# A nanobody on a HIT domain-containing protein

An aspartate sits on a strand of a HIT domain-containing protein from Methanomicrobiales, with a helix end and several loops nearby. This patch is the target site for a 124-residue nanobody. All structures here are generated by models, and all binding effects are predicted by scoring them, not measured.

Target sequence: MLLANDLAYARFDLYPVSPGHLLLIPFRHVASFFEATEAEQAALLSLVHDARRLLDERYAPDGYNIGVNIGAAAGQSVMHLHVHVIPRYVGDMEDPKGGVRGVIPGRRGY

Starting nanobody: QVQLVESGGSLVQPGGSLRLSCAASGRTISDLSMGWFRQAPGKEREFVAAIILKEDRTNYADSAKGRFTLSRDNTKNTVYLQMNSLKPDDTAVYYCAATTYNTYSAREDKYDYWGQGTQVTVSS

Folding the sequences together gives this model.
């Protein structure tokens, strides 16, 4: 296990979007962030900070996108909650403006 | 300590090709991320390309995409920049840079080790 606390753990994504792409996952089998307890949500957020620290040390990224897919309409394919921590690097795409708005590609820009 | 030595810079005609080499010592390149930057006279140094050697993940500046290719030879502890379809705007001193971070950022402040540079001149 790469990182863990009482209620959640981290591992590298098997199919990373970028170098260092991490998944943060509660130990309890729960599909939705909204079904996680307040304690589990707090543990996941604490783990985001730990993940950032590890990624800063190993990958020195220039930024991050953090997100969750909840439900099939949002692209959730594994029904166990995953918080994505995706490191970003200057130059990794043309015109990154919009960030997470790119979940609908034609609507990323503003 | 990592030392980097660039070679292969020369005078070429527009449309020509050139391969730059960056030989590393002090560490195996498999433990490094390495990049190429360039500086034309009177201009700021700019990013060309970078590779995370452990992951074989690359990042190319828009000006390099489709024309320049990174490769490596682990037995010579060397990274190469193959430059095709060269233009006068490619005229610059080309610098090799490296870091122990697993990064391919275009920011030069992410790279701790730098070579001395090799001159590329594209002129008729």

Numbering runs sequentially along each chain, not by an antibody scheme. The nanobody's CDR3 loop lies across that aspartate, target Asp62, and reaches target Glu57 to Pro61, Tyr89 and Val90. CDR2 faces the target loops around Pro19 and Gly91.

Every swap is made in the nanobody, starting from the working design, the best so far. Swaps are carried forward only when the new design ranks higher.

## CDR3 along the target backbone

Problem: What happens when Lys110 is swapped to Tyr?

Solution: The design ranks far lower. Lys110 forms a salt bridge with target Asp62 and hydrogen-bonds to the backbone of target Ala60 and Pro61. With tyrosine, no reliable binding pose emerges, probably because a neutral ring cannot replace a flexible, positive side chain among these oxygens.

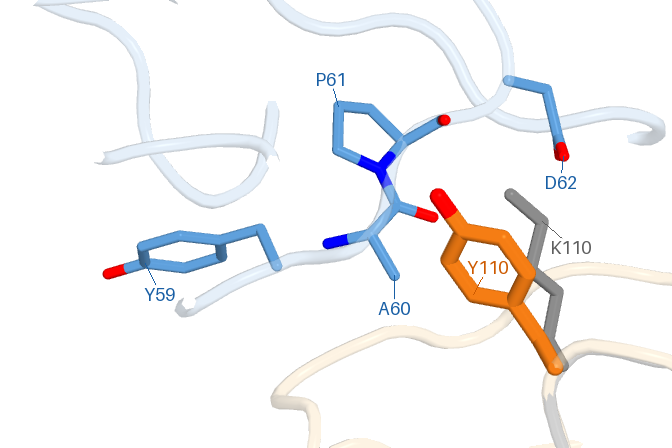
Lys110 to Tyr, overlaid on the earlier pose near target Ala60, Pro61 and Asp62, with the old side chain gray, the new one orange and target residues blue. The close-ups each come from a single predicted structure, whose polar contacts are dashed; the text goes by what most predictions agree on, which may be fewer bonds.

Problem: How does a design with Asn102 to Gln and Thr103 to Ile fare?

Solution: It underperforms badly in silico. Asn102 makes a backbone-to-backbone hydrogen bond with target Arg58 and rests on target Tyr59, while Thr103 bonds to that tyrosine's backbone and touches target Tyr89. The variant's placement is uncertain. Losing the threonine hydroxyl may matter, but the swaps cannot be judged separately.

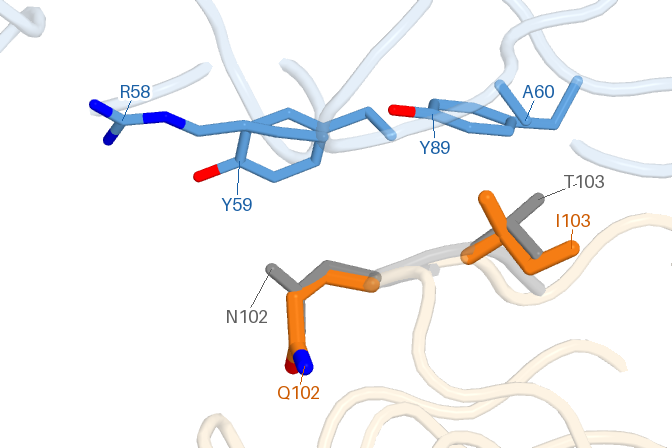
Asn102 to Gln and Thr103 to Ile, overlaid on the earlier pose near target Arg58, Tyr59 and Tyr89.

Problem: What about Asn102 to Tyr alone?

Solution: This design ranks higher and becomes the working design. Tyr102 keeps the backbone bond to target Arg58 and the packing on target Tyr59, and nanobody Arg57 gains contact with target Ser18. The ring may cover more surface, though its unchanged partners leave the reason open.

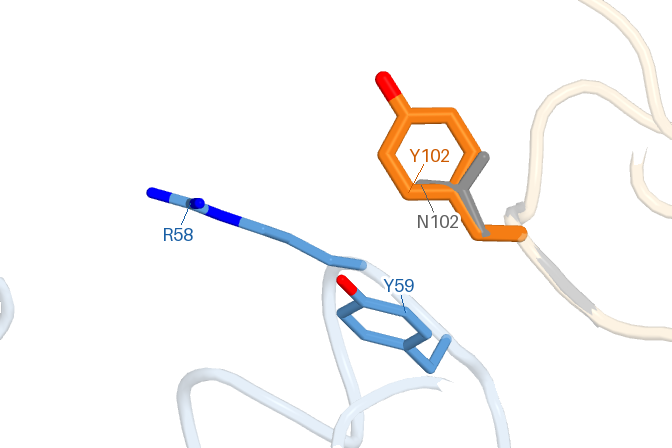
Asn102 to Tyr beside target Arg58 and Tyr59.

Problem: What does Ala106 to Tyr do?

Solution: It underperforms in silico. Tyr106 retains alanine's backbone bond and packing with target Val90 and also reaches target Gly91, while nanobody Tyr102 picks up target Arg58 packing. However, nanobody Asn59 loses its hydrogen bond to the Val90 backbone, suggesting that the ring disturbs a neighbor.

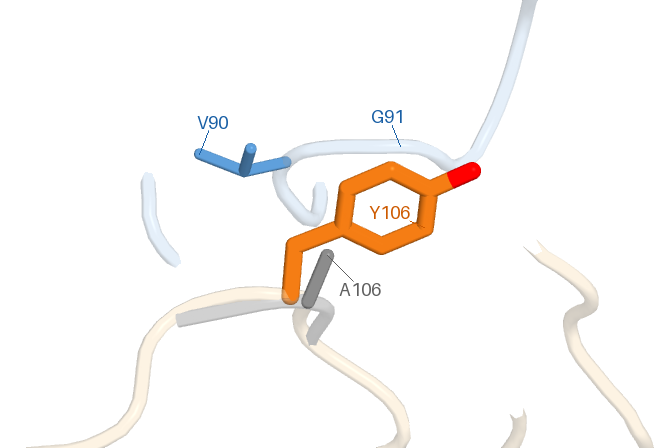
Ala106 to Tyr beside target Val90 and Gly91.

## The edge of CDR2 and the body of CDR3

Problem: Where does Glu55 to Asp rank?

Solution: It ranks about level, so Glu55 stays. In the working design, the glutamate only grazes target Pro19 and Tyr59, and the shorter aspartate makes no consistent contact. There seems to be little to lose here.

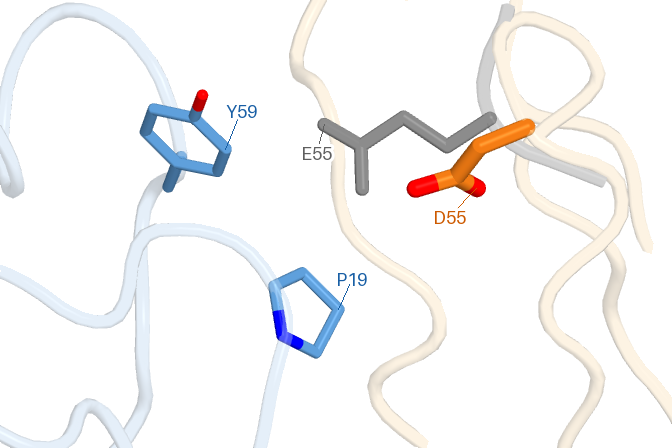
Glu55 to Asp near target Pro19 and Tyr59.

Problem: What follows from Ser105 to Trp?

Solution: The design falls far lower in the ranking. Ser105 hydrogen-bonds to target Asp62 and nestles against target Tyr89, whereas the tryptophan variant finds no dependable pose. The space probably suits a small hydroxyl and cannot hold a double ring.

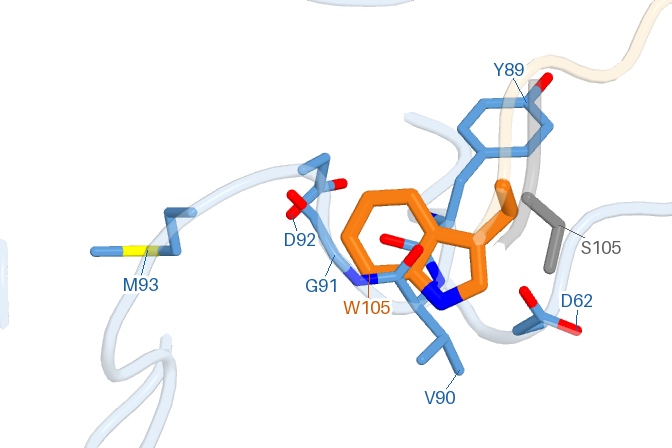
Ser105 to Trp, overlaid on the earlier pose near target Asp62, Tyr89 and Val90.

Problem: How does Tyr104 to Gly compare?

Solution: It underperforms by a wide margin in silico. Tyr104 lies against target Pro19 and Tyr89, linking separate loops, and without it the complex cannot be placed with confidence. Glycine likely leaves a gap and may also loosen CDR3.

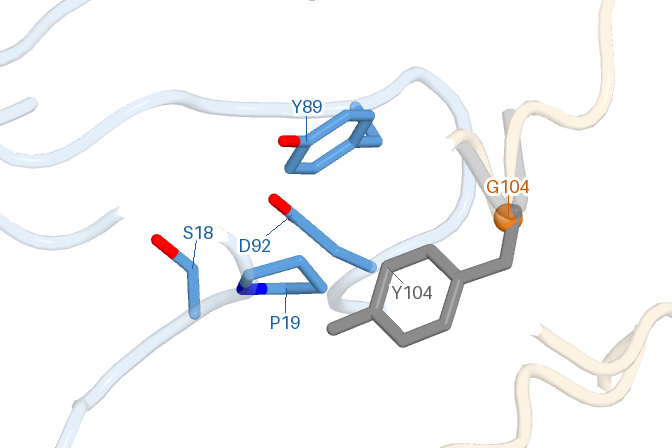
Tyr104 to Gly, overlaid on the earlier pose near target Pro19 and Tyr89.

Problem: What if Tyr101 to Asp is combined with Tyr104 to Val?

Solution: The pair ranks far lower. Tyr101 covers target Glu57, Tyr59 and Ala60, while Tyr104 spans target Pro19 and Tyr89. The variant has no convincing pose, and the loss of either ring could be responsible.

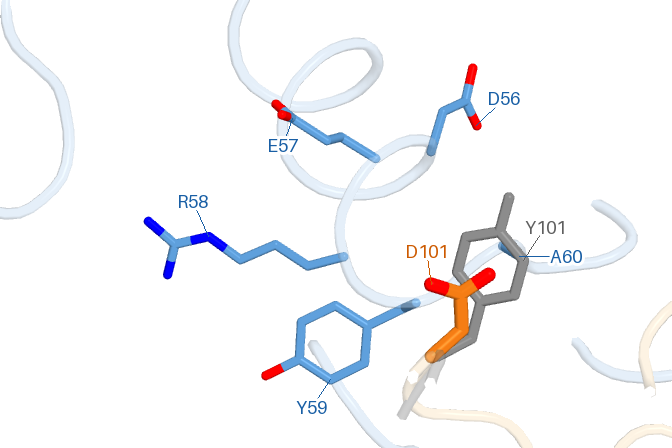
Tyr101 to Asp, overlaid on the earlier pose near target Asp56 to Ala60.

Problem: And Tyr101 to Asp together with Arg107 to Asn?

Solution: This design also ranks far lower. Asp101 keeps only target Ala60 of the tyrosine's partners. Arg107 packs on target Val90 and Asp62 and forms a salt bridge with the latter, but Asn107 hardly reaches either. Both swaps make the nanobody more negative beside an acidic surface, so either may contribute.

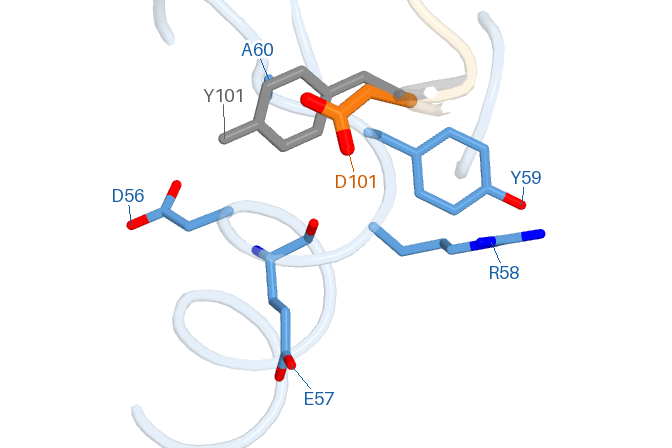
Tyr101 to Asp near target Asp56 to Ala60.

## The flanks of the site

Problem: What is the effect of Asn59 to Asp?

Solution: The design underperforms heavily in silico. Asn59 hydrogen-bonds to the backbone of target Val90, while Asp59 merely brushes target Gly91 and Asp92. The side chains are nearly the same shape, so the likely causes are the loss of the amide donor and a negative charge near Asp92.

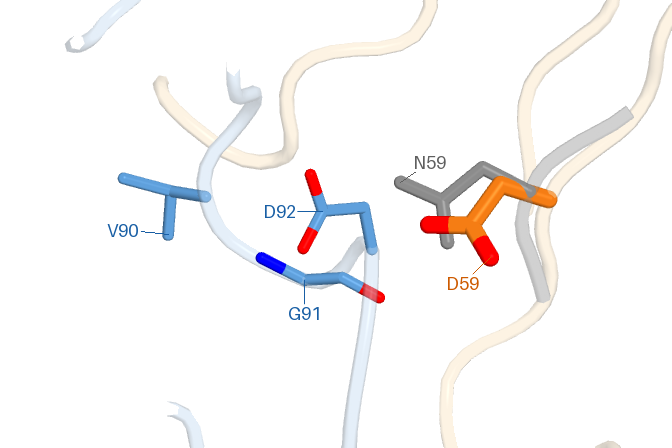
Asn59 to Asp beside target Val90, Gly91 and Asp92.

Problem: How does Tyr101 to Ser do by itself?

Solution: It ranks lower. Where tyrosine packs on target Glu57, Tyr59 and Ala60, serine only skims the stretch. Since serine adds no charge, the ring's broad surface appears valuable in itself.

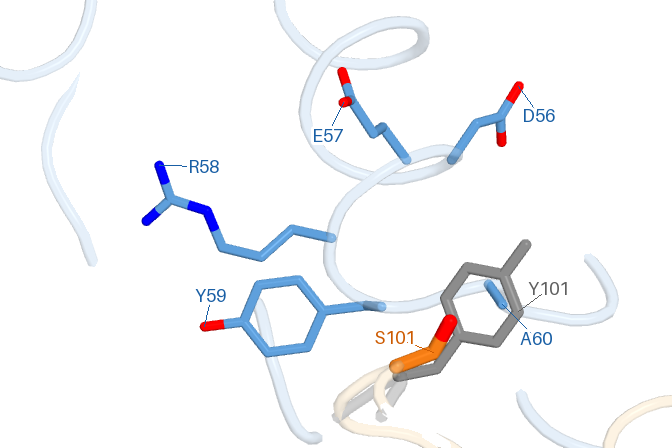
Tyr101 to Ser near target Asp56 to Ala60.

Problem: What comes of Glu55 to Tyr plus Ser105 to Tyr?

Solution: A far lower rank results. Glu55 has only faint contacts to give up, but Ser105 bonds to target Asp62 and touches target Tyr89. No trustworthy pose is found. Crowding at 105 would fit the tryptophan result, although Tyr55 cannot be ruled out.

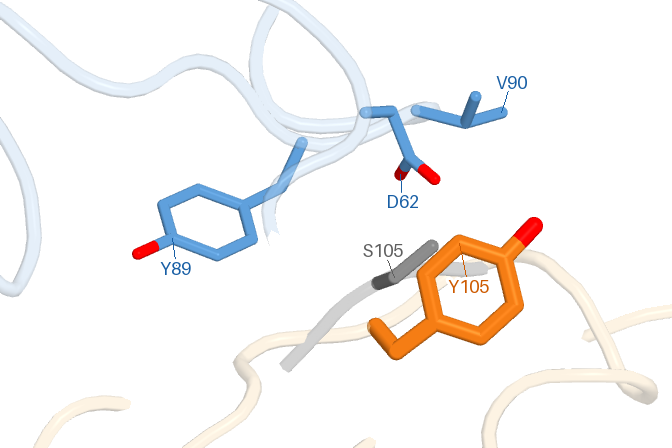
Ser105 to Tyr, overlaid on the earlier pose near target Asp62, Tyr89 and Val90.

## CDR2 on the target loops

Problem: What happens with Arg57 to Phe?

Solution: It outperforms in silico and becomes the working design. Arg57 hydrogen-bonds to the backbone of target Val17 and touches target Ser18. Phe57 gives up that bond but lies across target Pro16, Ser18 and Pro19, and nanobody Tyr104 gains contact with target Asp92. Prolines offer nonpolar faces that pair well with aromatic rings, which plausibly explains the gain.

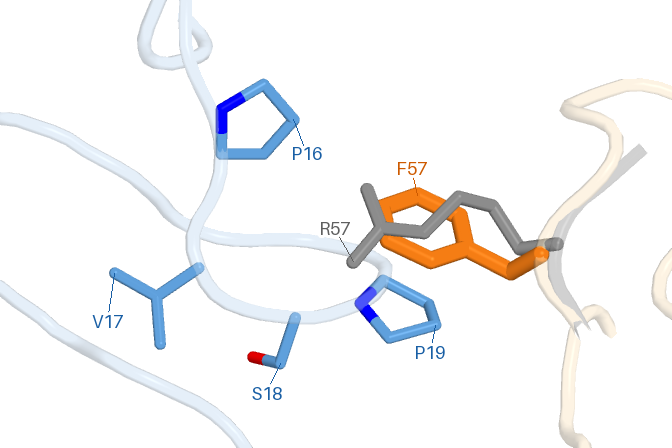
Arg57 to Phe beside target Pro16, Val17, Ser18 and Pro19.

Problem: Where does Asn59 to Glu land?

Solution: The design ranks far lower. Asparagine's bond to the target Val90 backbone and its packing on target Gly91 give way to glutamate pressed against target Asp92. Nanobody Glu55 gains packing on target Tyr59, but nanobody Tyr104 loses Asp92 and Lys110 loses its bond to target Pro61. As with aspartate, a missing donor and charge repulsion are the likely explanation.

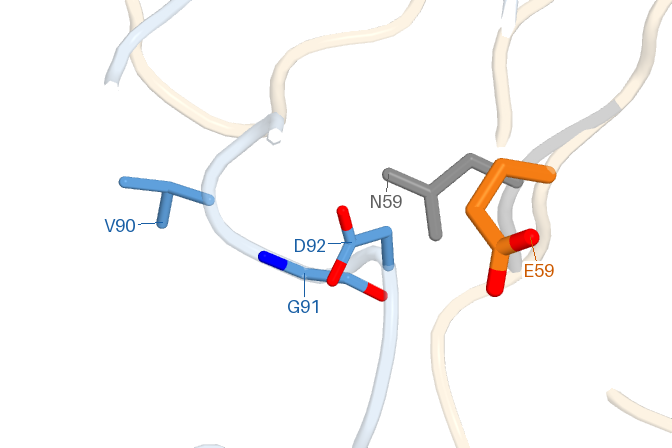
Asn59 to Glu beside target Val90, Gly91 and Asp92.

Problem: How do Ile52 to Val and Glu55 to Leu perform together?

Solution: They rank higher, and both join the working design. Val52 stays on target Pro19, as isoleucine does. Glu55, which by now hydrogen-bonds to target Tyr59, is replaced by a leucine that also packs on Pro19. A fuller nonpolar cover for the proline may be the benefit, but neither swap can take the credit alone.

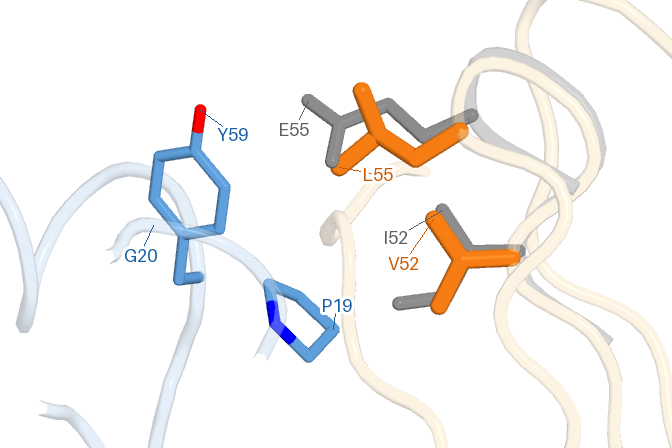
Ile52 to Val and Glu55 to Leu near target Pro19, Gly20 and Tyr59.

## Around target Tyr89 and Pro19

Problem: What is the result of Ser105 to Asn with Ala106 to Ser?

Solution: The design underperforms in silico. Asn105 still bonds to target Asp62 but no longer packs on target Tyr89. Ser106 keeps the backbone pairing with target Val90, trading packing for another hydrogen bond. Nanobody Asn59 shifts its bond from Val90 to target Gly91 and stops packing there, while Tyr101 gains target Arg58. The new contacts apparently fail to repay the lost close fit.

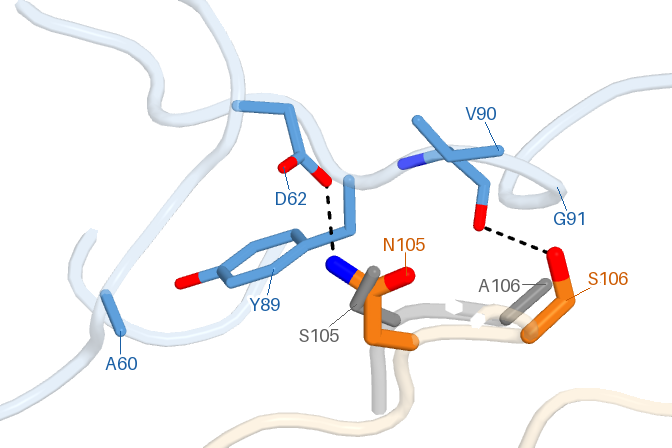
Ser105 to Asn and Ala106 to Ser near target Asp62, Tyr89, Val90 and Gly91.

Problem: What does Phe57 to Tyr change?

Solution: The design ranks lower. Phe57 now covers target Pro16 through Pro19. Tyrosine adds a hydrogen bond to the Pro16 backbone but loses the packing on target Val17. Its hydroxyl may shift the ring or be costly to strip of water.

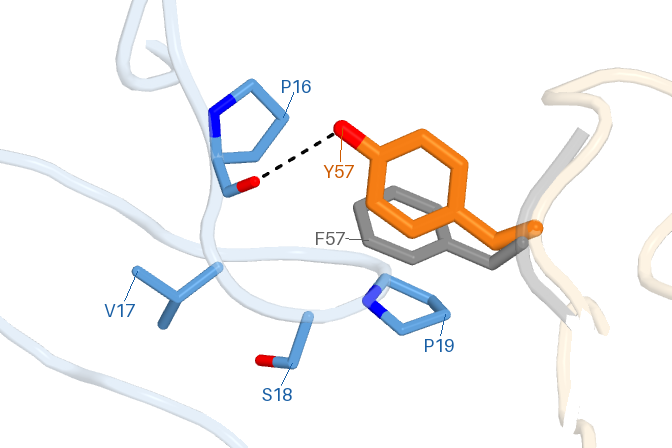
Phe57 to Tyr beside target Pro16, Val17, Ser18 and Pro19.

Problem: How does Tyr104 to Asn fare?

Solution: It underperforms severely in silico. Tyrosine packs on target Pro19, Tyr89 and Asp92, whereas asparagine makes only glancing contact with target Pro19, Tyr89 and Val90. Together with the glycine result, this suggests the position needs a large side chain to span the loops.

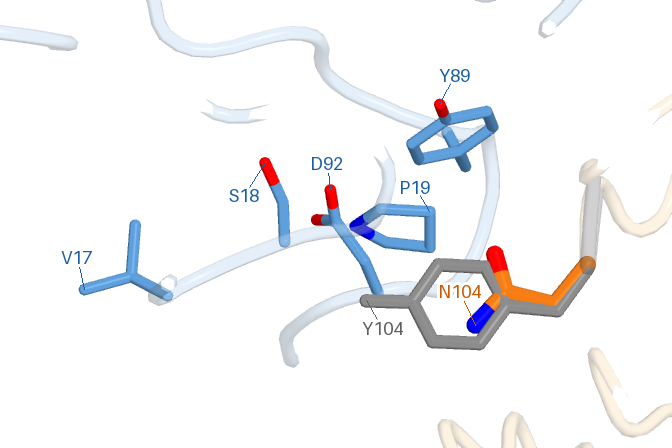
Tyr104 to Asn near target Pro19, Tyr89 and Asp92.

Problem: What if Phe57 to Arg and Tyr102 to Asn restore the starting residues?

Solution: This design ranks lower. Arg57 replaces the ring's packing with hydrogen bonds to the backbone of target Pro16 and Val17, while Asn102 keeps the same partners as tyrosine. Nanobody Thr103 regains its bond to target Tyr59, and Asn59 loses packing on target Gly91. The result agrees with the earlier single swaps, which favor a ring at each position.

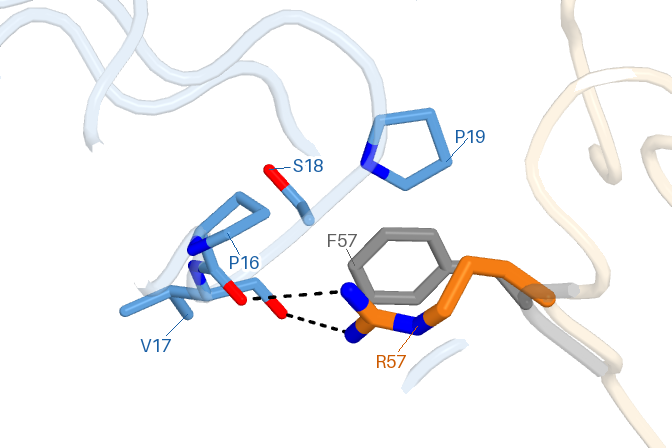
Phe57 to Arg beside target Pro16, Val17, Ser18 and Pro19.

## The whole interface

The best design carries Ile52 to Val, Glu55 to Leu, Arg57 to Phe and Asn102 to Tyr. It ranks far higher than the start and has a confidently predicted interface.

Final nanobody: QVQLVESGGSLVQPGGSLRLSCAASGRTISDLSMGWFRQAPGKEREFVAAIVLKLDFTNYADSAKGRFTLSRDNTKNTVYLQMNSLKPDDTAVYYCAATTYYTYSAREDKYDYWGQGTQVTVSS

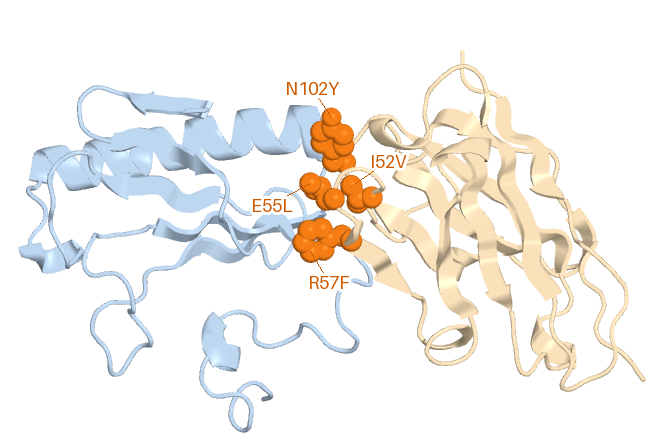
The final complex, with the target pale blue, the nanobody pale orange and the side chains that differ from the start as orange spheres.

At target Asp62, the predictions favor positive charge and a small hydrogen-bond donor, supplied by nanobody Lys110, Arg107 and Ser105, although Arg107 is never swapped alone. Over target Pro16 to Pro19, they favor nonpolar cover from Phe57, with Val52 and Leu55 supported as a pair. They also favor aromatic rings in CDR3: Tyr101 and Tyr102 along the target's helix end, and Tyr104 between target Pro19 and Tyr89. At the target Val90 backbone, the preferred partners are the neutral amide of Asn59 and the compact Ala106.

The predictions disfavor acids at nanobody position 59, bulky rings at 105 or 106, small side chains at 101 or 104, and removing the lysine at 110. They also caution against trading close packing for an extra hydrogen bond, as Tyr57 does.